Reading an interface one swap at a time: a small helical binder on a bacterial HTH domain

The target is an HTH araC/xylS-type domain-containing protein from Roseateles, part of a family of bacterial transcription regulators.

Target sequence: MEPALHHIDAHLGEPLRLEALAELCGLSVWRFATVFRQRMGLSPYRYVSERRARHAQDLLRQGVPPARAASEAGFYDQSHMNRRLKLLCGLTPSEARQPAPAR

The binder is a minibinder of 87 residues.

Starting design: SKRAHNLAVIKQGKKFLRDIKKAVKKGIPLQDVADFTQYAIDYVEDQAVPDPDDAEIMAEVEKVLAKLKKALKKLKKKIKKIKKLLQ

Predicted complex (target, then binder):
Amino acid sequence: MEPALHHIDAHLGEPLRLEALAELCGLSVWRFATVFRQRMGLSPYRYVSERRARHAQDLLRQGVPPARAASEAGFYDQSHMNRRLKLLCGLTPSEARQPAPAR
Amino acid sequence: SKRAHNLAVIKQGKKFLRDIKKAVKKGIPLQDVADFTQYAIDYVEDQAVPDPDDAEIMAEVEKVLAKLKKALKKLKKKIKKIKKLLQ
Repeated sequence: MEPALHHIDAHLGEPLRLEALAELCGLSVWRFATVFRQRMGLSPYRYVSERRARHAQDLLRQGVPPARAASEAGFYDQSHMNRRLKLLCGLTPSEARQPAPAR
Repeated sequence: SKRAHNLAVIKQGKKFLRDIKKAVKKGIPLQDVADFTQYAIDYVEDQAVPDPDDAEIMAEVEKVLAKLKKALKKLKKKIKKIKKLLQ
């Protein structure tokens, strides 16, 4: 499972394929989906989706413009990213851009 | 374009449905097929981009989602029935 997790984090901005992840673990796509759920508690794509949303949030906190943050995190556009941030992290676009207080 | 992107999502969702049907016929364990089906639902829900000006494409997205969710419900029902028989 570790090779799949490393691959996901290294390629968040790119289309991720279940077949590629399963191959890294030596499993069929069918078996991989079950093993992943058993170990991670959620489906492989739900995990990827949440990692992308968090990556986008980090980019926004760093001051990356919203349209660029969306592209770098693998979203279609800023509107798509904003919807996923709200659905997955409970954040409005304004809340996602607020950095933690320095000091 | 949003339409082209959503058409690709629909095409992939329809492919998932065909693969799921084949997997059941081939005897792939039903729990494995169910977990793959959940992945397929999550993919379509995440990748489909809302397009309020293209109701036709959004209806096709919802149609594919509904079919995937129905397939998952049937699989879960079969799994529950089999588990009950084995007890």

No laboratory test stands behind what follows: the structures and the effects on binding are all computed. In the starting model, the binder lays its first two helices and the nearby loops on the target, while helix 3 has no steady contact. At one end, binder Ser1, Lys2 and His5 meet target Tyr76. In the middle, Asp19, Ala23, Ile28, Asp32, Val33 and Phe36 gather around target Trp30, and Asp32 and Asp35 pair with target Arg31 and Arg37. Further along helix 2, Tyr39, Asp42, Tyr43, Asp46 and Gln47 run past target Leu18, Ser43, Pro44 and Tyr45. Each step below tries a swap on the parent, the best design so far.

In the parent, helix 2's Tyr39 lies against the target's Leu18, Pro44 and Tyr45, and Asp42 hydrogen-bonds to Ser43. Is p.Tyr39Phe + p.Asp42Gln a good idea or a bad idea for binding?

Prediction: A bad idea; binding drops sharply, and the parent stays. Phe39 trades Pro44 for Leu16, while Gln42 keeps the Ser43 bond and adds Tyr45. The contacts look sound, so the loss may come from the missing tyrosine hydroxyl or aspartate charge; the pair can't say which.

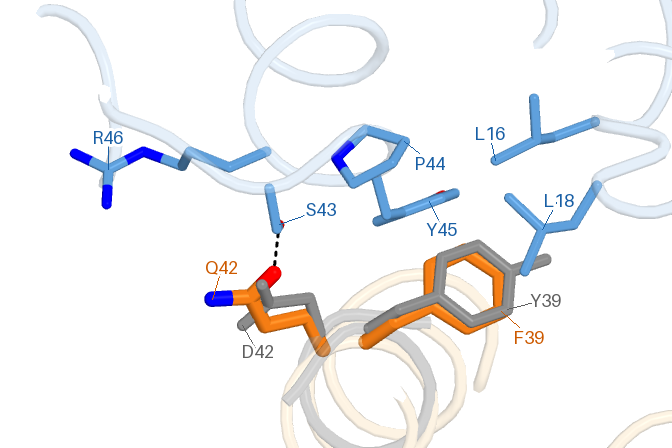
Close-up of p.Tyr39Phe + p.Asp42Gln, with the old side chains gray, the new ones orange and target residues including Leu18, Ser43 and Tyr45 blue. The close-ups each come from a single predicted structure, whose polar contacts are dashed; the text follows the consensus of the predictions, so the two can differ.

Phe36 of helix 2 sits on the target's Leu18, Val29 and Trp30, and the loop residue Pro50 rests on Arg83. Choose one label for p.Phe36Met + p.Pro50Ile: beneficial, detrimental or neutral.

Prediction: Neutral, with about the same expected affinity, so the parent stays. Met36 and Ile50 keep the same neighbors. Each swap replaces one nonpolar side chain with another, which probably explains the small effect.

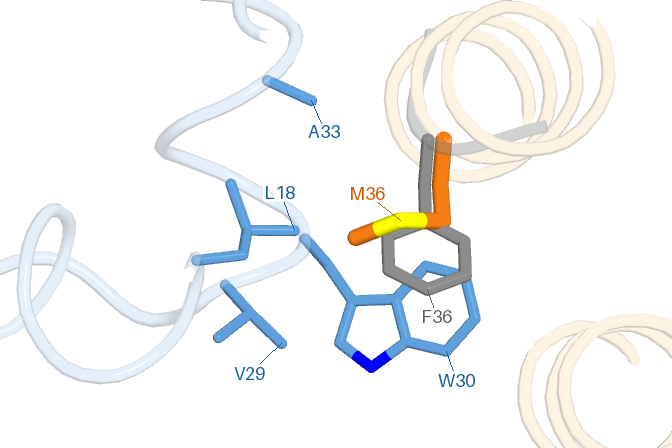
Close-up of p.Phe36Met near the target's Leu18, Val29, Trp30 and Ala33.

Asp42 comes up again, this time alone, with its hydrogen bond to target Ser43. Is p.Asp42Phe expected to enhance affinity or reduce it?

Prediction: Expected to reduce it, and the parent stays. Phe42 lies against Ser43 and Arg46, without the hydrogen bond, and Tyr39 loses Pro44. A likely reason is that a nonpolar ring replaces a negative charge close to a positive arginine.

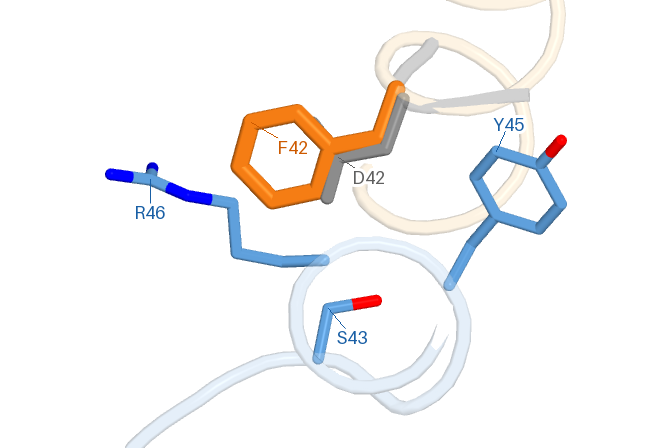
Close-up of p.Asp42Phe near the target's Ser43, Tyr45 and Arg46.

Ser1, at the start of the chain, makes a hydrogen bond from its backbone to the target's Tyr76. Would the p.Ser1Trp variant outcompete the parent for the target?

Prediction: No, it would plausibly lose by a wide margin, so the parent stays. Trp1 only grazes Tyr76 and the backbone bond is gone. Small contacts at Tyr39, Asp46 and Val49 vanish too. The bulk of tryptophan probably doesn't suit this end.

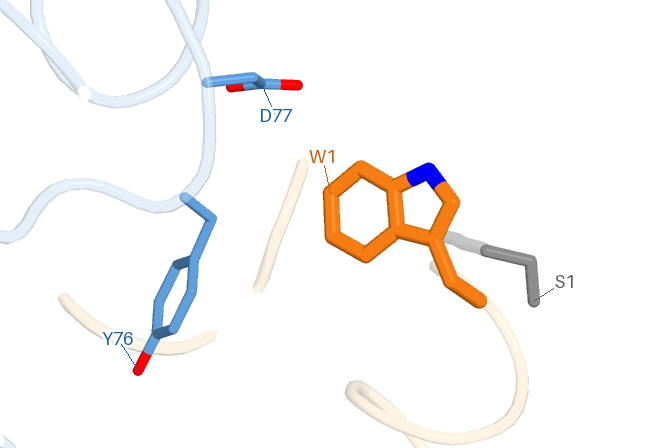
Close-up of p.Ser1Trp near the target's Tyr76 and Asp77.

The same swap returns with a partner: Val49, a loop residue lying on the target's Tyr76 and His80. Does p.Ser1Trp + p.Val49Gln make the binder bind better?

Prediction: No, it is expected to bind much worse, and the parent stays. Trp1 now leans on Tyr76, but its backbone bond is again missing and Lys2 loses Tyr76 altogether. Gln49 makes only slight contact with Tyr76, His80 and Arg83. Trp1 scored badly alone, so Gln49's share is unclear.

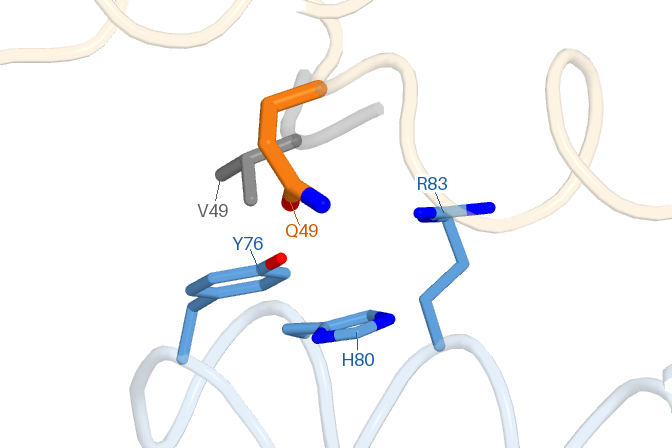
Close-up of p.Val49Gln near the target's Tyr76, His80 and Arg83.

Ala23 of helix 1 touches target Trp30; Tyr39 sits on Leu18, Pro44 and Tyr45. Does p.Ala23Ile + p.Tyr39Pro make this a weaker binder?

Prediction: Yes, a much weaker one by the model's ranking, and the parent stays. Ile23 still meets Trp30, and Pro39 even adds Ser43, but Gln47 loses its hydrogen bond to Tyr45. Proline tends to disrupt helices, a plausible cause, though Ile23 can't be cleared.

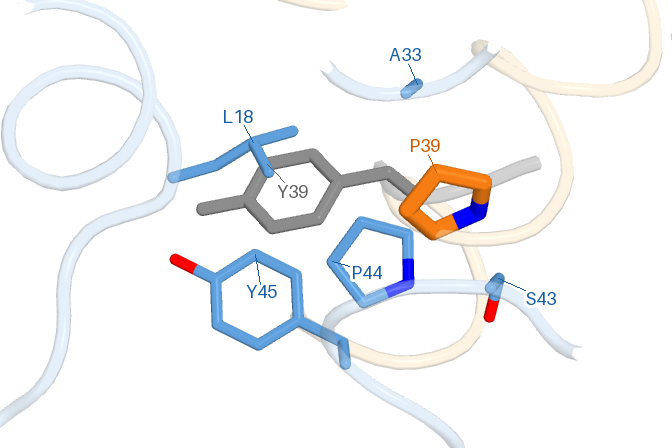
Close-up of p.Tyr39Pro near the target's Leu18, Ser43, Pro44 and Tyr45.

Two acids of helix 2 come next. Asp32 pairs with target Arg31, touches Trp30 and hydrogen-bonds to Thr34; Asp35 pairs with Arg37, bonds to Thr34 and touches Ala33. Is p.Asp32Gln + p.Asp35Leu a good idea or a bad one?

Prediction: A bad idea, with a large predicted drop in binding; the parent stays. Gln32 keeps only Trp30, and Leu35 only touches Thr34 and Arg37. Both salt bridges are lost, which is the likely reason, though the two losses can't be separated.

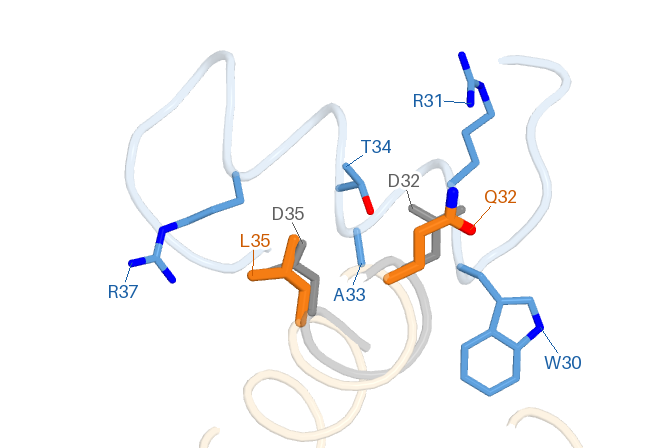
Close-up of p.Asp32Gln + p.Asp35Leu near the target's Trp30, Arg31, Thr34 and Arg37.

Tyr43 of helix 2 lies on the target's Tyr45, and Pro50 touches Arg83. How would you label p.Tyr43Leu + p.Pro50Asp: beneficial, detrimental or neutral?

Prediction: Beneficial; affinity is expected to rise, and this design becomes the parent. Leu43 still covers Tyr45, while Asp50 has no steady contact. The contacts don't explain the gain, and the pair doesn't show which swap earns it.

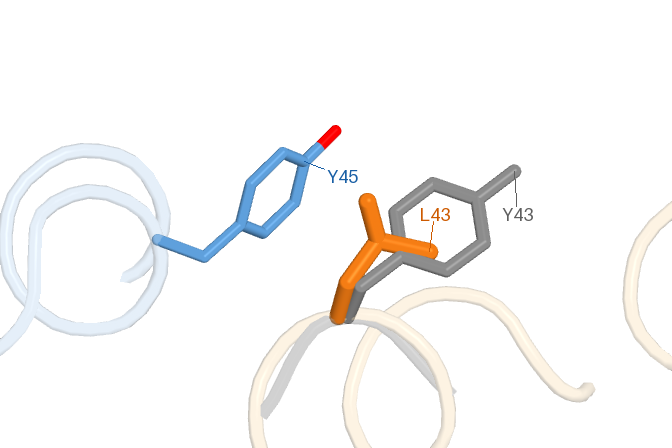
Close-up of p.Tyr43Leu near the target's Tyr45.

Ile79 is in helix 3, away from the target, with no steady contact. Is p.Ile79Val expected to enhance affinity or reduce it?

Prediction: Expected to do neither, so the parent stays. Val79 also has no steady contact. A slight trim to a nonpolar side chain away from the interface would be expected to matter little.

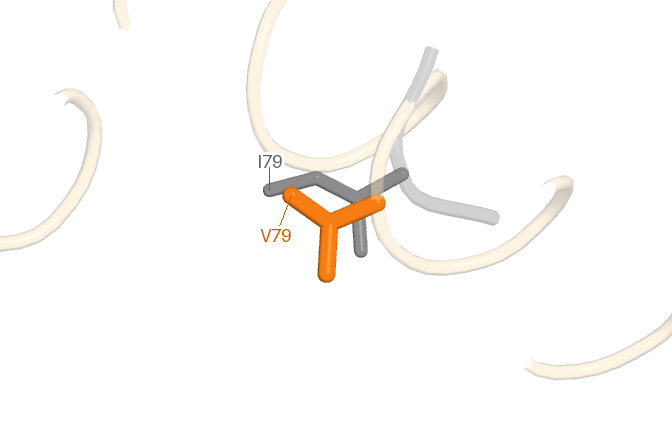
Close-up of p.Ile79Val, with no target residue close enough to be drawn.

In the current parent, Gln47 lies on the target's Tyr45, and the loop residue Asp53 has no steady contact. Would the p.Gln47Glu + p.Asp53Asn variant outcompete the parent?

Prediction: Yes, plausibly it would, and it becomes the parent. Glu47 keeps Tyr45, adds a hydrogen bond to it and forms a salt bridge with target Arg52. Asn53 still touches nothing steadily. The new charge pairing is the likelier source of the gain, though the swaps came together.

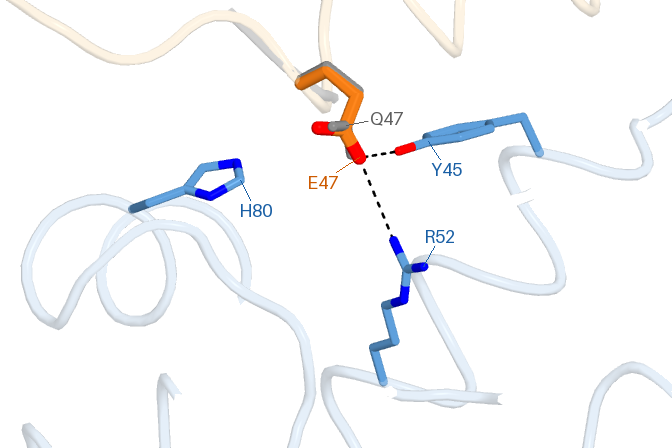
Close-up of p.Gln47Glu near the target's Tyr45, Arg52 and His80.

Back to the Trp30 region, where Ala23 touches that tryptophan and Phe36 spans Leu18, Val29 and Trp30. Does p.Ala23Pro + p.Phe36Trp make the binder bind better?

Prediction: No, binding is expected to be much worse, and the parent stays. Pro23 still meets Trp30, but Trp36 keeps only Trp30, and Asp19 loses its contact there. A helix-disrupting proline and an oversized ring are both plausible culprits.

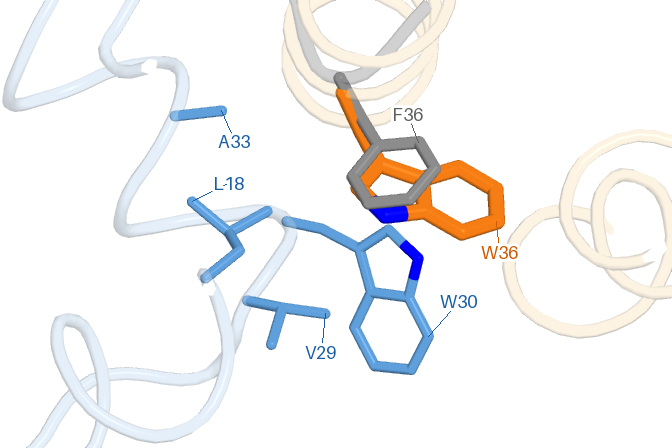
Close-up of p.Phe36Trp near the target's Leu18, Val29, Trp30 and Ala33.

Asp19 of helix 1 also rests on target Trp30. Does p.Asp19Lys, which reverses its charge, make this a weaker binder?

Prediction: Not weaker, just about equivalent in the model, so the parent stays. Lys19 keeps Trp30 and gains a salt bridge with the target's Glu19. That extra pairing brings no clear benefit, and the contacts don't say why.

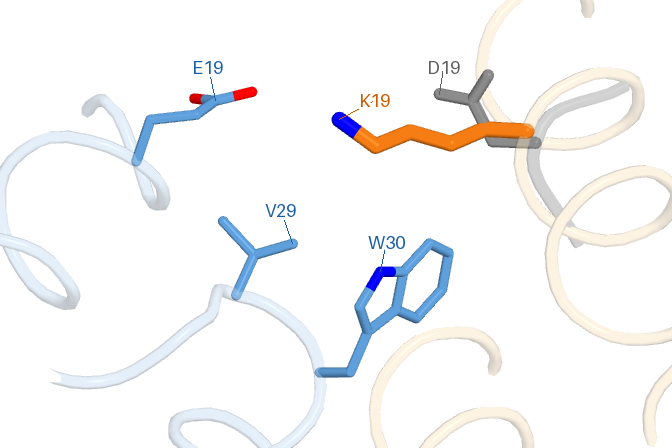
Close-up of p.Asp19Lys near the target's Glu19, Val29 and Trp30.

Binder Asp46 is busy in this parent: it touches target Tyr45, forms salt bridges with Arg46 and Arg84, hydrogen-bonds to Ser49, and bonds through its backbone to His80. Is p.Asp46Gly a good idea or a bad one?

Prediction: A good idea; affinity is expected to rise, and this becomes the parent. Gly46 keeps only the backbone bond to His80. Nearby, Glu47 gains a backbone bond to Tyr45 and Tyr39 gains Leu16. Counting lost contacts would suggest the opposite result, so the contacts don't fully explain it.

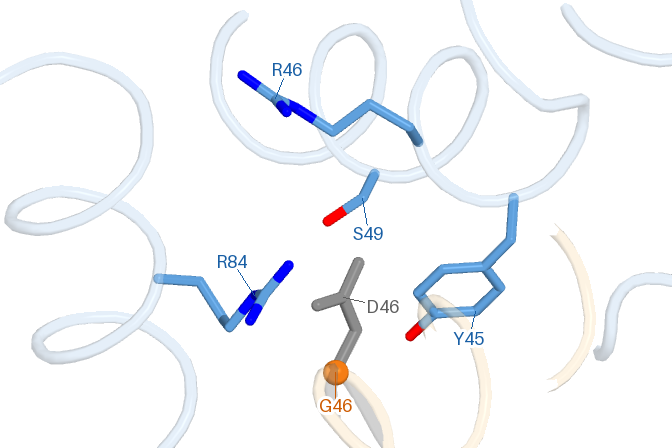
Close-up of p.Asp46Gly near the target's Tyr45, Arg46, Ser49 and Arg84.

Gln31 makes a backbone hydrogen bond to target Thr34, and Gly46 makes one to His80. Choose a label for p.Gln31Glu + p.Gly46Ser: beneficial, detrimental or neutral.

Prediction: Detrimental, by a large predicted margin, and the parent stays. Glu31 pairs with Arg37 but loses the Thr34 bond. Ser46 gains Tyr45, Ser49 and Arg84, yet Glu47 loses its backbone bond to Tyr45. Position 46 may favor having no side chain, though Glu31 could share the blame.

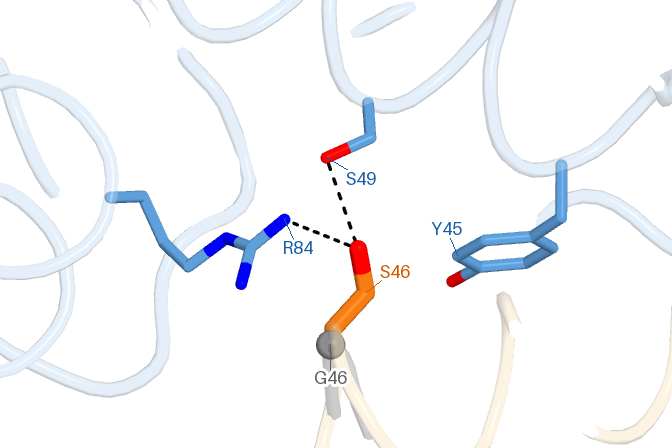
Close-up of p.Gly46Ser near the target's Tyr45, Ser49 and Arg84.

Val33 only brushes target Trp30, while Glu47 bonds to Tyr45 and pairs with Arg52. Is p.Val33Phe + p.Glu47Trp expected to enhance affinity or reduce it?

Prediction: Expected to reduce it greatly, so the parent stays. Phe33 settles on Trp30, but Trp47 has only faint contact with Tyr45 and His80. The lost charge pairing with Arg52 is a likely reason, with Phe33's part unknown.

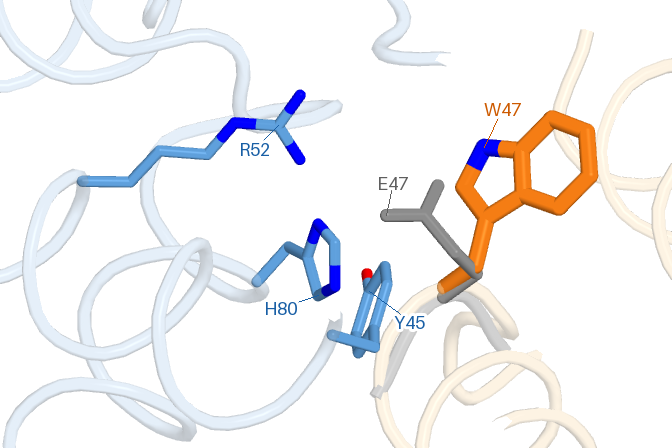
Close-up of p.Glu47Trp near the target's Tyr45, Arg52 and His80.

Gly46 and Glu47 now change together, both to residues seen there earlier. Would the p.Gly46Asp + p.Glu47Gln variant outcompete the parent?

Prediction: No, it would plausibly lose heavily, and the parent stays. Asp46 regains Tyr45, Ser49 and a salt bridge with Arg84; Gln47 holds Tyr45 but not Arg52. This agrees with the earlier gains from Gly46 and from the step that brought Glu47.

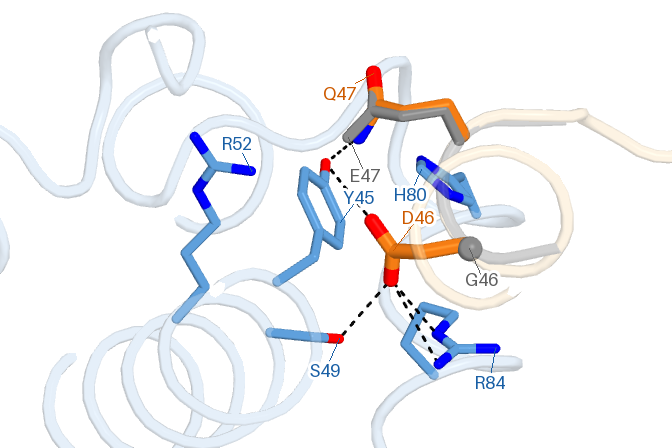
Close-up of p.Gly46Asp + p.Glu47Gln near the target's Tyr45, Ser49, Arg52 and Arg84.

Tyr39 now spans target Leu16, Leu18, Pro44 and Tyr45, and Ala48 skims His80 and Arg83. Does p.Tyr39Leu + p.Ala48Ser make the binder bind better?

Prediction: No, it is expected to bind worse, and the parent stays. Leu39 keeps only Leu18 and Pro44. Ser48 gains a backbone bond to Arg83, while Glu47 loses its own to Tyr45. The smaller, non-aromatic side chain at 39 probably covers less.

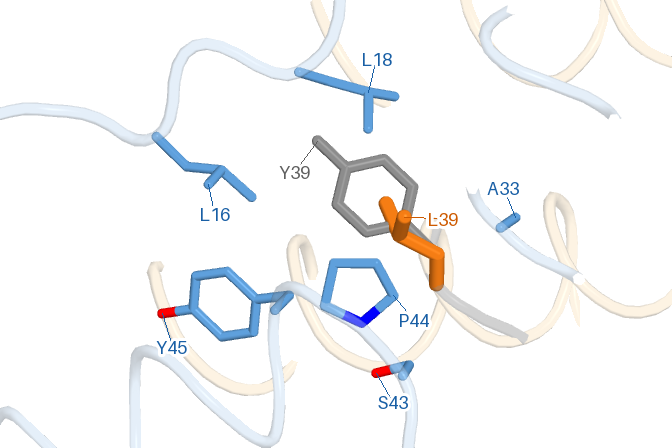
Close-up of p.Tyr39Leu near the target's Leu16, Leu18, Pro44 and Tyr45.

Asp35 touches target Ala33, bonds to Thr34 and pairs with Arg37; Glu47 holds Tyr45 and Arg52. Does p.Asp35Glu + p.Glu47Leu make this a weaker binder?

Prediction: Yes, a much weaker one in the model, and the parent stays. Glu35 keeps Arg37 but not the Thr34 hydrogen bond, and Leu47 keeps only Tyr45. Losing the charge at 47 is a likely cause, though the longer acid at 35 may add to it.

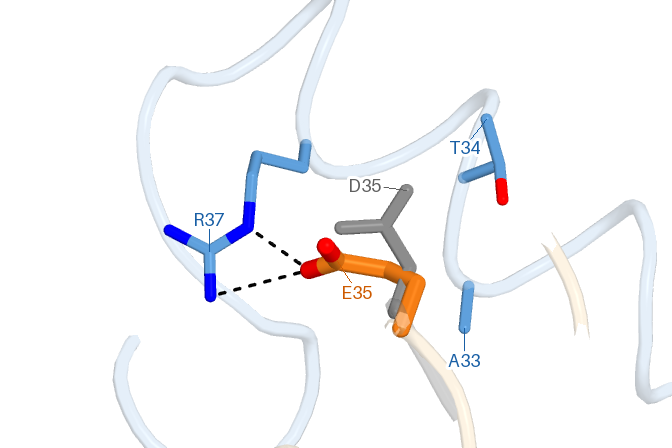
Close-up of p.Asp35Glu near the target's Ala33, Thr34 and Arg37.

Asp32 holds target Trp30, Arg31 and Thr34, and Tyr39 keeps its broad contact. Is p.Asp32Glu + p.Tyr39Met a good idea or a bad one?

Prediction: A bad idea; binding is expected to drop, and the parent stays. Glu32 keeps Arg31 but loses the Thr34 bond. Met39 swaps Leu16 for Ser43, and two backbone bonds, from Gln31 and Glu47, disappear. Either the longer acid or the lost aromatic ring could be responsible.

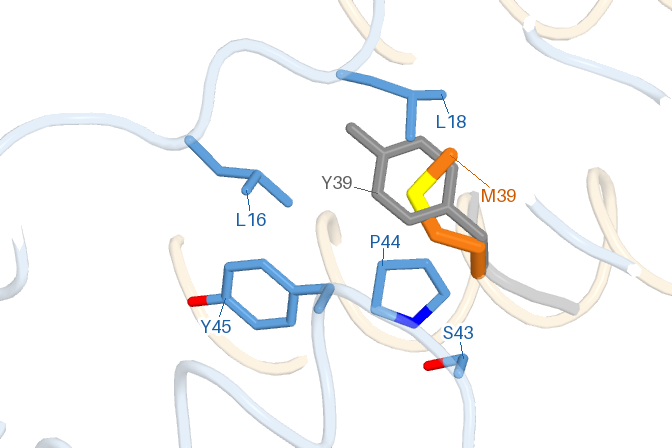
Close-up of p.Tyr39Met near the target's Leu16, Leu18, Ser43, Pro44 and Tyr45.

The best design is therefore the parent left standing, which carries p.Tyr43Leu + p.Asp46Gly + p.Gln47Glu + p.Pro50Asp + p.Asp53Asn and is predicted to bind far better than the start.

Final design: SKRAHNLAVIKQGKKFLRDIKKAVKKGIPLQDVADFTQYAIDLVEGEAVDDPNDAEIMAEVEKVLAKLKKALKKLKKKIKKIKKLLQ

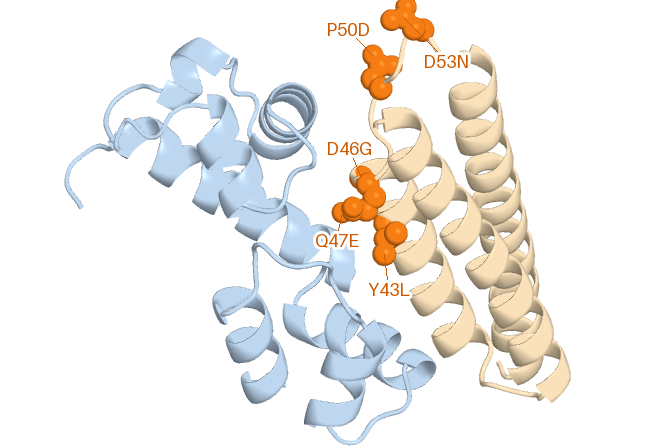
The whole final complex, with the target pale blue, the binder pale orange and the side chains that differ from the start as orange spheres.

What does this target want from a binder? The predictions favor a small residue at position 1, whose backbone can bond to Tyr76; tryptophan there fails even alone. Around Trp30, they favor a nonpolar residue at 36, where methionine does about as well as phenylalanine, and Ala23 left alone. Position 19 tolerates either charge.

Facing Arg31, Arg37 and Thr34, the predictions favor aspartate at 32 and 35. Glutamate keeps the salt bridges but loses the Thr34 bonds, and it was tried only alongside other swaps. Tyrosine is favored at 39, since phenylalanine, leucine, methionine and proline all lost, though never alone. At 42, aspartate is the safer choice: phenylalanine lost by itself.

Near Tyr45 and Arg52, they favor leucine at 43 and glutamate at 47, both with some doubt because each arrived with a partner. Glycine at 46 is better supported, having gained alone, and it warns that more contacts need not mean better predicted binding. The swaps to avoid are bulk at the chain's start, proline within the helices, and the loss of acids that face the target's arginines at 32, 35 and 47.